User: The target is a Cyanovirin-N domain-containing protein from Magnaporthales.

Target sequence: MLPKPTAVLPLLLCLAAAAPQPATLLRRSYTRSCDGCALSDTHYLHCYCWSAGGRRVETEIDLDWCVTNSGGELAPKANGAFSKSCSHERWDEGTTNVLVAYCGDGRGGARDSKLDLNDFVHNSNGILSCHGIAGVEGRVPGGPNCPHPHTTC

Starting minibinder: NNMTKEEKEKKLKELKKEYEDLKKEAREYGKKLGLEKEVEEVLKNIEENLEEAEKKLKSGSKEFEAEAEKYQGMAAAFLDMLEEALAALEAAQ

Here is the predicted structure of the unmutated complex.
Amino acid sequence: MLPKPTAVLPLLLCLAAAAPQPATLLRRSYTRSCDGCALSDTHYLHCYCWSAGGRRVETEIDLDWCVTNSGGELAPKANGAFSKSCSHERWDEGTTNVLVAYCGDGRGGARDSKLDLNDFVHNSNGILSCHGIAGVEGRVPGGPNCPHPHTTC
Amino acid sequence: NNMTKEEKEKKLKELKKEYEDLKKEAREYGKKLGLEKEVEEVLKNIEENLEEAEKKLKSGSKEFEAEAEKYQGMAAAFLDMLEEALAALEAAQ
């Protein structure tokens, strides 16, 4: 069931198709506005991200909320929990945004797979996010750098 | 990173050009989102940070590069936020 302004969608699609694409800002990825990014204990992405208001915010997101293993291949998916069937999570050499992991294929085999986090991880006003799921300011509660599941660090 | 005064002046000119591009893009997102007033308010804050960077350069302050990085981070964060907002609006329809 569509909302009352259902006629707006065709108009928005026409405007979007006619709009020029901004060249330098088409890469709307977290690495343009976040720095100091690290994989914290395998599958936690931790960065310092700018807010639009000029704060440099410590933020962390559990990549199990962002990534799945699909038959040995890393892929973007909300709550995909890739770490349950992948290991040896690390950055691709020379990057801080390309995730590499050794992932089981569901058939007794495994392989390395790569996924560029810039394609789907965003800085939402100082807080990392993916697929509409927000990370936290600070460290994820119950994670390796904040072992208390009911308090912030 | 100790930039020369000439390198800082060239960088500032580039940042001012980037600000003009930021205004055009942010205003286009603002129209699509119905948030034109809010976009102008944020752009004013970003412009103030660019002006602060210019002030640091003219006073010979060591802080110019830090202020320039802050400006660029704010601009990128703002556009990512606007694009994410537009994507969320379109997915809800």

Advisor: All structures and binding effects discussed here are computed predictions, not measurements.

User: The first design makes E28F, V42W and D80L in the binder. E28 has no steady contact, V42 grazes target A52, and D80, in helix 3, rests against target R28 and hydrogen-bonds to H122 and the N123 backbone. Is it at least as good as the start?

Advisor: No, it is predicted to fall far short, with no reliable pose. Leucine cannot make D80's hydrogen bonds, but the two new aromatics could also be responsible.

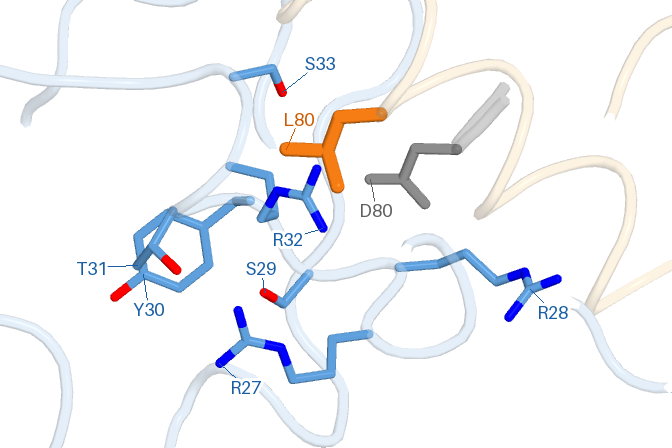
D80L overlaid on the earlier pose near target R28, S29 and S33, with the old side chain gray, the new one orange and the target blue. The close-ups each come from a single predicted structure, whose polar contacts are dashed; only those that persist from model to model count as bonds in the text.

User: In helix 3, E84 lies against target H122 and hydrogen-bonds to S124 and S129. Does E84Q loosen the hold?

Advisor: No, the predicted hold becomes firmer, making this the best design so far. The pose shifts, and Q84 stays against H122 without those hydrogen bonds. Removing the charge may help, but the contacts don't explain the gain.

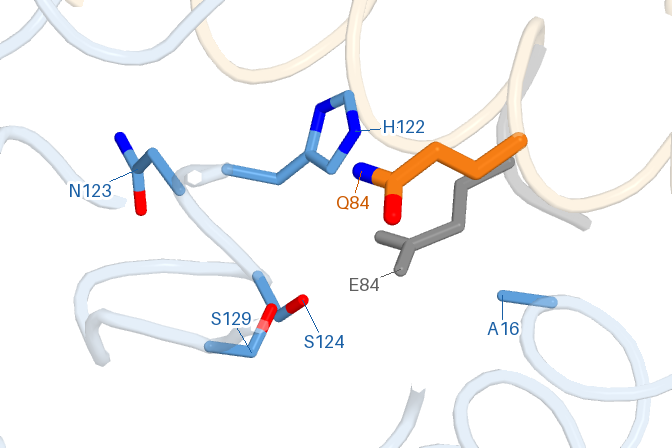
E84Q near target H122, S124 and S129, with the old binder overlaid on the new pose.

User: With Q84 carried forward, D80 still bonds to target H122 and the N123 backbone. Does D80Q strengthen or weaken the complex?

Advisor: It weakens the modelled complex greatly. Q80 meets target R28 and bonds to the S29 and N123 backbones, but loses H122. The site probably needs aspartate's short reach, its charge, or both.

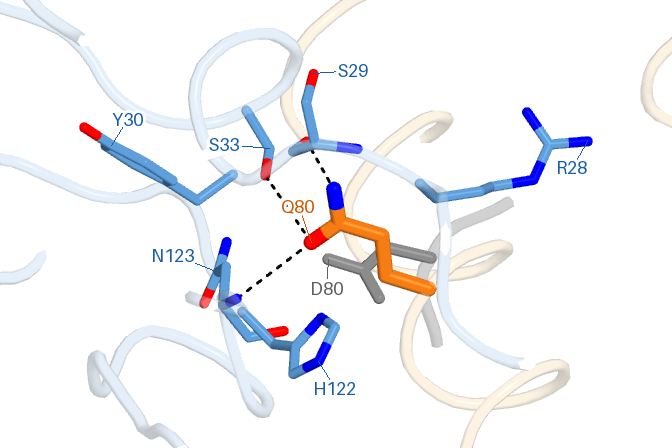
D80Q among target R28, S29, H122 and N123.

User: A88, late in helix 3, touches target A16. Is A88E a downgrade?

Advisor: No, it is predicted to be a lateral move, and A88 stays. The pose shifts and E88 finds no steady partner, suggesting that the A16 contact matters little.

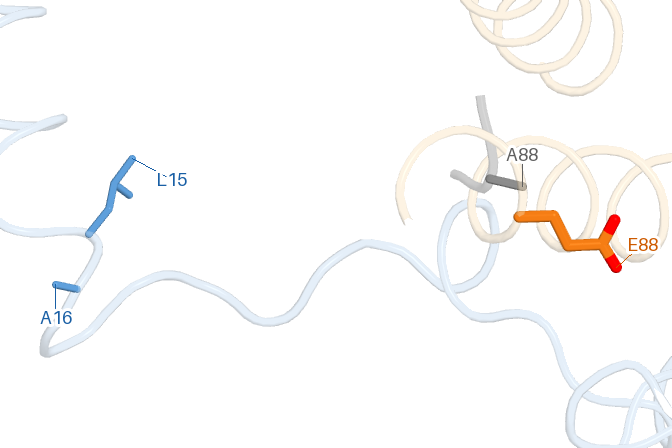
A88E beside target L15 and A16.

User: D80Y puts a ring in place of the aspartate bonded to target H122 and N123. Does it gain or lose affinity?

Advisor: It loses much of its predicted affinity, and no dependable pose emerges. Tyrosine is probably too bulky to reproduce aspartate's close polar contacts.

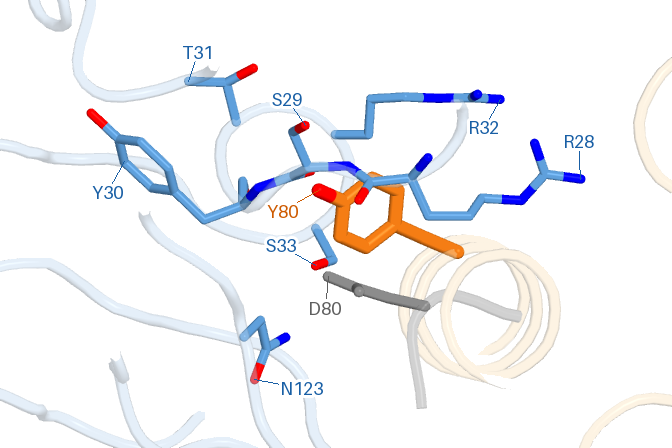
D80Y overlaid on the earlier pose near target R28, S33 and N123.

User: Next come E25K, A76E and D80N. E25, in helix 1, forms salt bridges with target R27 and R28, A76 sits against R32 and S33, and D80 bonds to H122 and N123. Does this match the best design so far?

Advisor: No, it is predicted to fall far below it. E76 gains salt bridges to target R28 and R32, but K25 brings positive charge near R28, and N80 loses both hydrogen bonds. Repulsion and the lost bonds are plausible causes that cannot be separated here.

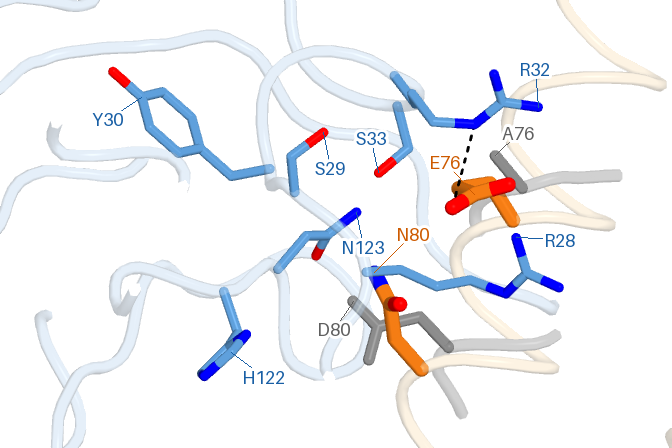
D80N and A76E near target R28, R32, H122 and N123.

User: Q84N shortens the side chain resting on target H122. Does that reduce the hold?

Advisor: Yes, the computed hold is reduced. N84 touches target A16 and hydrogen-bonds to H122, while binder D80 loses its own bond to that histidine. The new bond may displace a more valuable one.

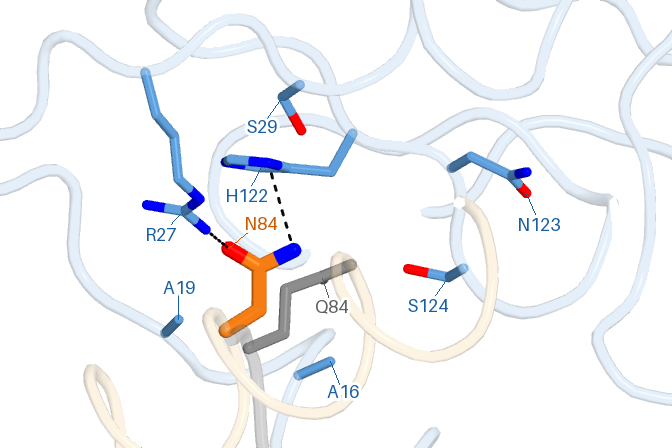
Q84N near target A16, H122 and N123.

User: In helix 3, K70 lies against target W50 and G54, L79 against R28, and A88 against A16. Do K70S, L79R and A88L together strengthen or weaken the complex?

Advisor: They are predicted to weaken it severely, leaving no trustworthy pose. Serine may be too short to cover target W50, and R79 may repel R28, but neither effect is isolated.

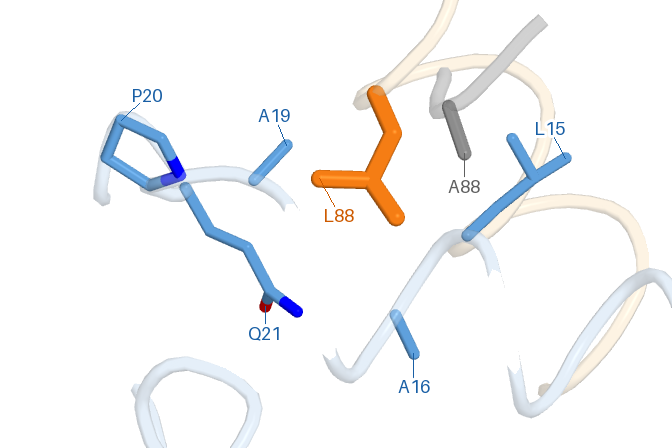
A88L near target L15, A16 and A19.

User: A76G removes the methyl group that meets target R32 and S33. Is that a downgrade?

Advisor: No, the prediction is about level, and A76 is retained. G76 only brushes those residues, so the methyl apparently contributes little.

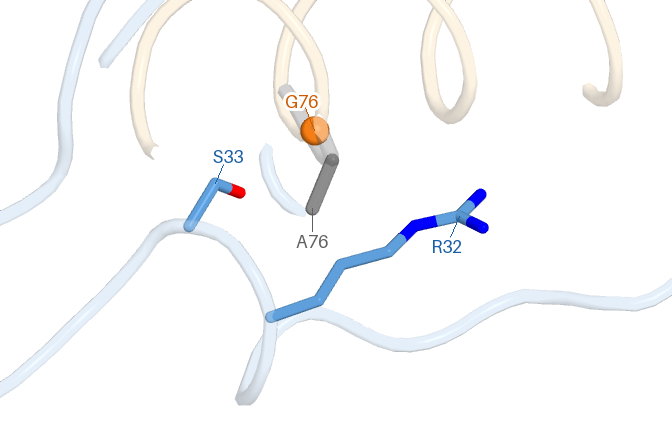
A76G beside target R32 and S33.

User: G73, in helix 3, makes only glancing contact with target S33 and W50. Does G73W gain or lose affinity?

Advisor: It loses predicted affinity. W73 presses against target S33, C34, D35 and W50, and helix 1 gains contacts with R32, but the pose shifts and binder D80 loses both hydrogen bonds. The large ring seems to lever the binder away from more useful contacts.

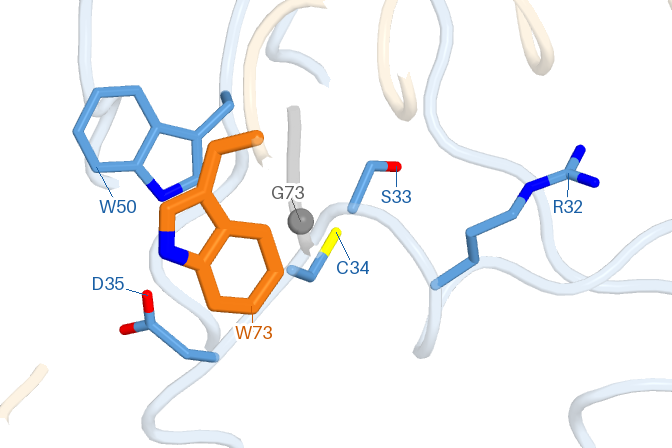
G73W among target S33, C34, D35 and W50.

User: E25Q neutralizes the glutamate paired with target R27 and R28. Is it as good as the best design so far?

Advisor: Yes, it roughly matches it in the predictions, though it is not adopted. Q25 has no steady contact, so those salt bridges look dispensable, perhaps because water competes for exposed charges.

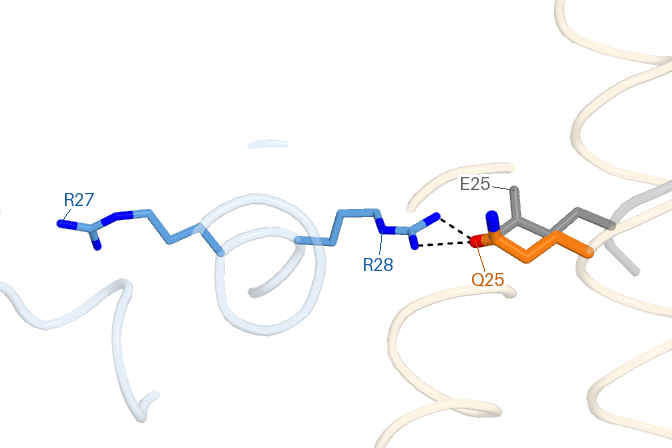
E25Q near target R27 and R28.

User: Now D80Y comes with A85L and A87L. D80 bonds to target H122 and N123, while A85 skims L12 and A87 skims Q21. Does the hold suffer?

Advisor: Yes, the predicted hold is far weaker, with no credible pose. D80Y alone does the same, so it is a sufficient explanation, and the leucines offer no rescue.

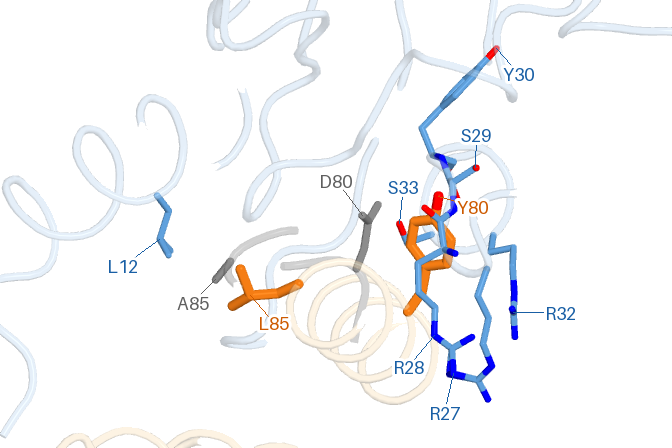
D80Y and A85L overlaid on the earlier pose near target L12, R28 and S29.

User: E25 pairs with target R27 and R28, A77 touches S51, and L79 touches R28. Do E25R, A77M and L79G strengthen or weaken the complex?

Advisor: They weaken the modelled complex. M77 reaches target S51, A52, N123 and N125, but R25 and G79 have no steady contacts, and binder M74 and A76 each lose one. Methionine may crowd its neighbors, or glycine may loosen helix 3.

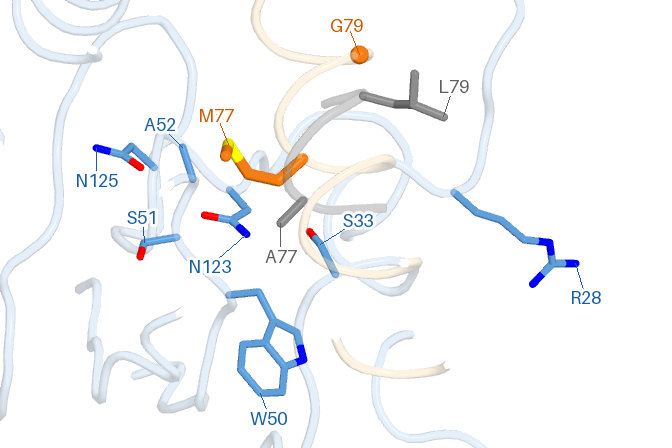
A77M and L79G near target R28, S51, N123 and N125.

User: N49, in helix 2, has no steady contact, M74 covers target A52, G53 and G54, and D80 bonds to H122 and N123. Is combining N49E, M74K and D80Q a downgrade?

Advisor: Yes, a large predicted downgrade, without a reliable pose. D80Q is already very costly alone, so this says little about the other two substitutions.

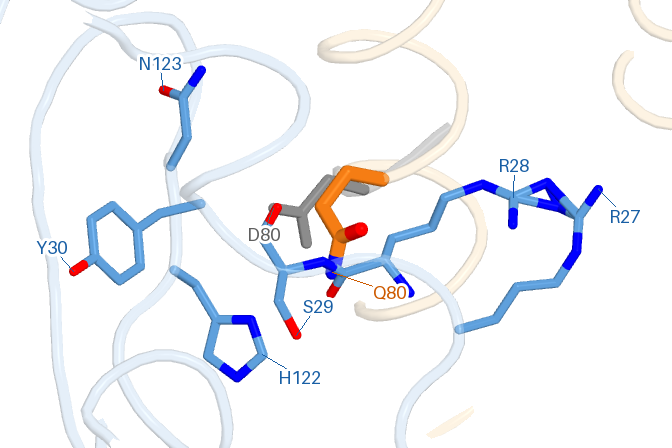
D80Q overlaid on the earlier pose near target R28, H122 and N123.

User: Y29 in helix 1 and E47 in helix 2 currently have no steady contacts, and L79 rests on target R28. Do Y29E, E47K and L79E gain or lose affinity?

Advisor: They gain predicted affinity, giving a new best design so far. In a shifted pose, E29 forms a salt bridge with target R28, and E79 forms one with R32 while staying against R28. Binder Q84 also bonds to target S129, and K47 makes no steady contact. Matching acids to arginines probably helps, though no single substitution can take the credit.

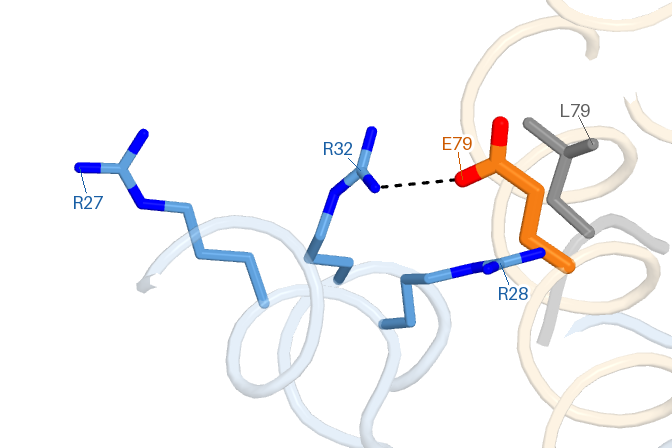
L79E near target R27, R28 and R32.

User: With those three carried forward, E79K reverses the charge that touches target R28 and pairs with R32. Does it keep up with the best design so far?

Advisor: No, it is predicted to fall short. The pose shifts, the salt bridge disappears and K79 scarcely reaches R32. This suggests that an acid suits the spot better than a base.

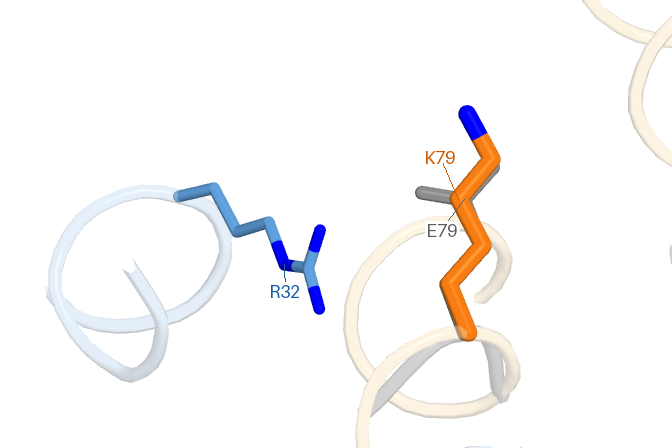
E79K beside target R32, with the old binder overlaid on the new pose.

User: E18, in helix 1, has no steady contact, V42 grazes target A52, and L82 grazes R28. Do E18K, V42A and L82F reduce the hold?

Advisor: Yes, the computed hold drops sharply. The pose shifts, and none of the new residues contacts the target steadily. The contacts don't explain the loss, though packing between the binder's own helices may be disturbed.

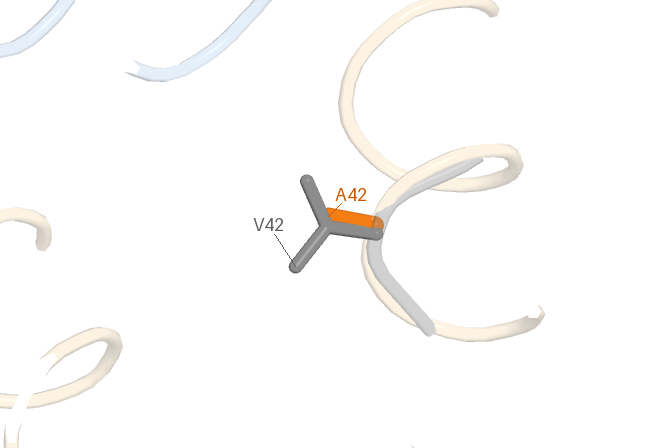
V42A, with the old binder overlaid on the new pose and no target residue close enough to draw.

User: E29 pairs with target R28, K70 lies against W50 and G54, and F78 brushes A52. Do E29R, K70L and F78Y strengthen or weaken the complex?

Advisor: They weaken it in the predictions. The pose shifts, L70 keeps the lysine's partners, and Y78 touches target L9 and bonds to the T6 and A52 backbones. R29 loses the salt bridge, although binder E18 now pairs with target R28, and binder Q84 loses its bond to target S129. The charge reversal may contribute, but it is not isolated.

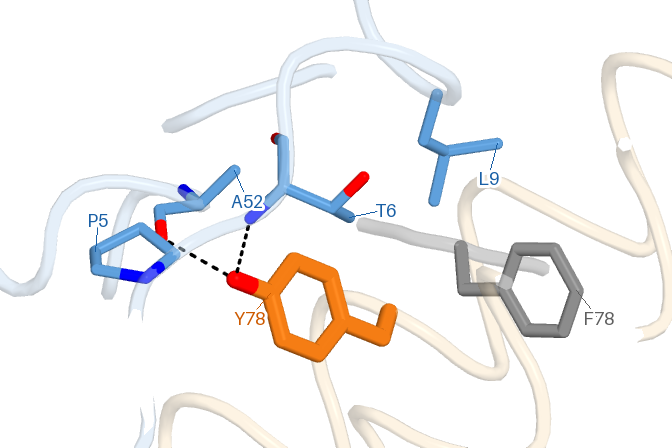
F78Y near target T6, L9 and A52, with the old binder overlaid on the new pose.

User: Which design is best overall, and what does this target want?

Advisor: The best carries Y29E, E47K, L79E and E84Q. It is predicted to bind far better than the start, with a confidently modelled interface.

Final sequence: NNMTKEEKEKKLKELKKEYEDLKKEAREEGKKLGLEKEVEEVLKNIKENLEEAEKKLKSGSKEFEAEAEKYQGMAAAFEDMLEQALAALEAAQ

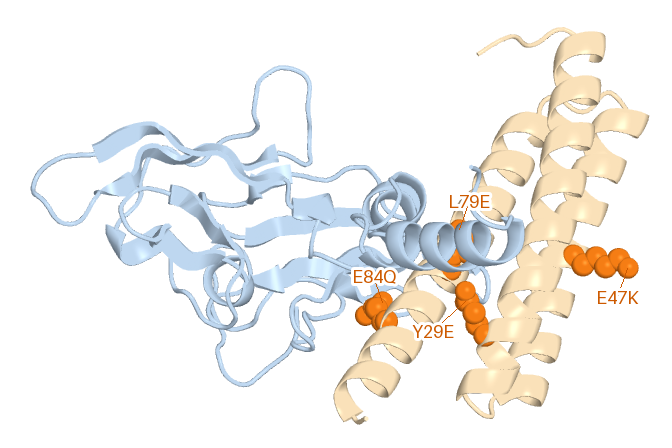
The final complex, with the target pale blue, the binder pale orange and side chains that differ from the start as orange spheres.

The predictions favor an interface carried by helix 3, with aspartate at binder position 80 bonding to target H122 and the N123 backbone. Every design replacing it fares far worse. At 84 they prefer glutamine to glutamate or asparagine, and in the final pose it bonds to target N123, S124 and S129. They also favor acids facing target R28 and R32, with firmer evidence for position 79 than for 29.

Binder K70, M74, A77 and M81 cover target W50, G53 and G54, S51, and N125 respectively, though none is varied alone. Binder positions 25, 76 and 88 tolerate glutamine, glycine and glutamate, in that order. The predictions argue against a bulky residue at 73, positive charge at 79, and extra contacts that come at the expense of D80's hydrogen bonds.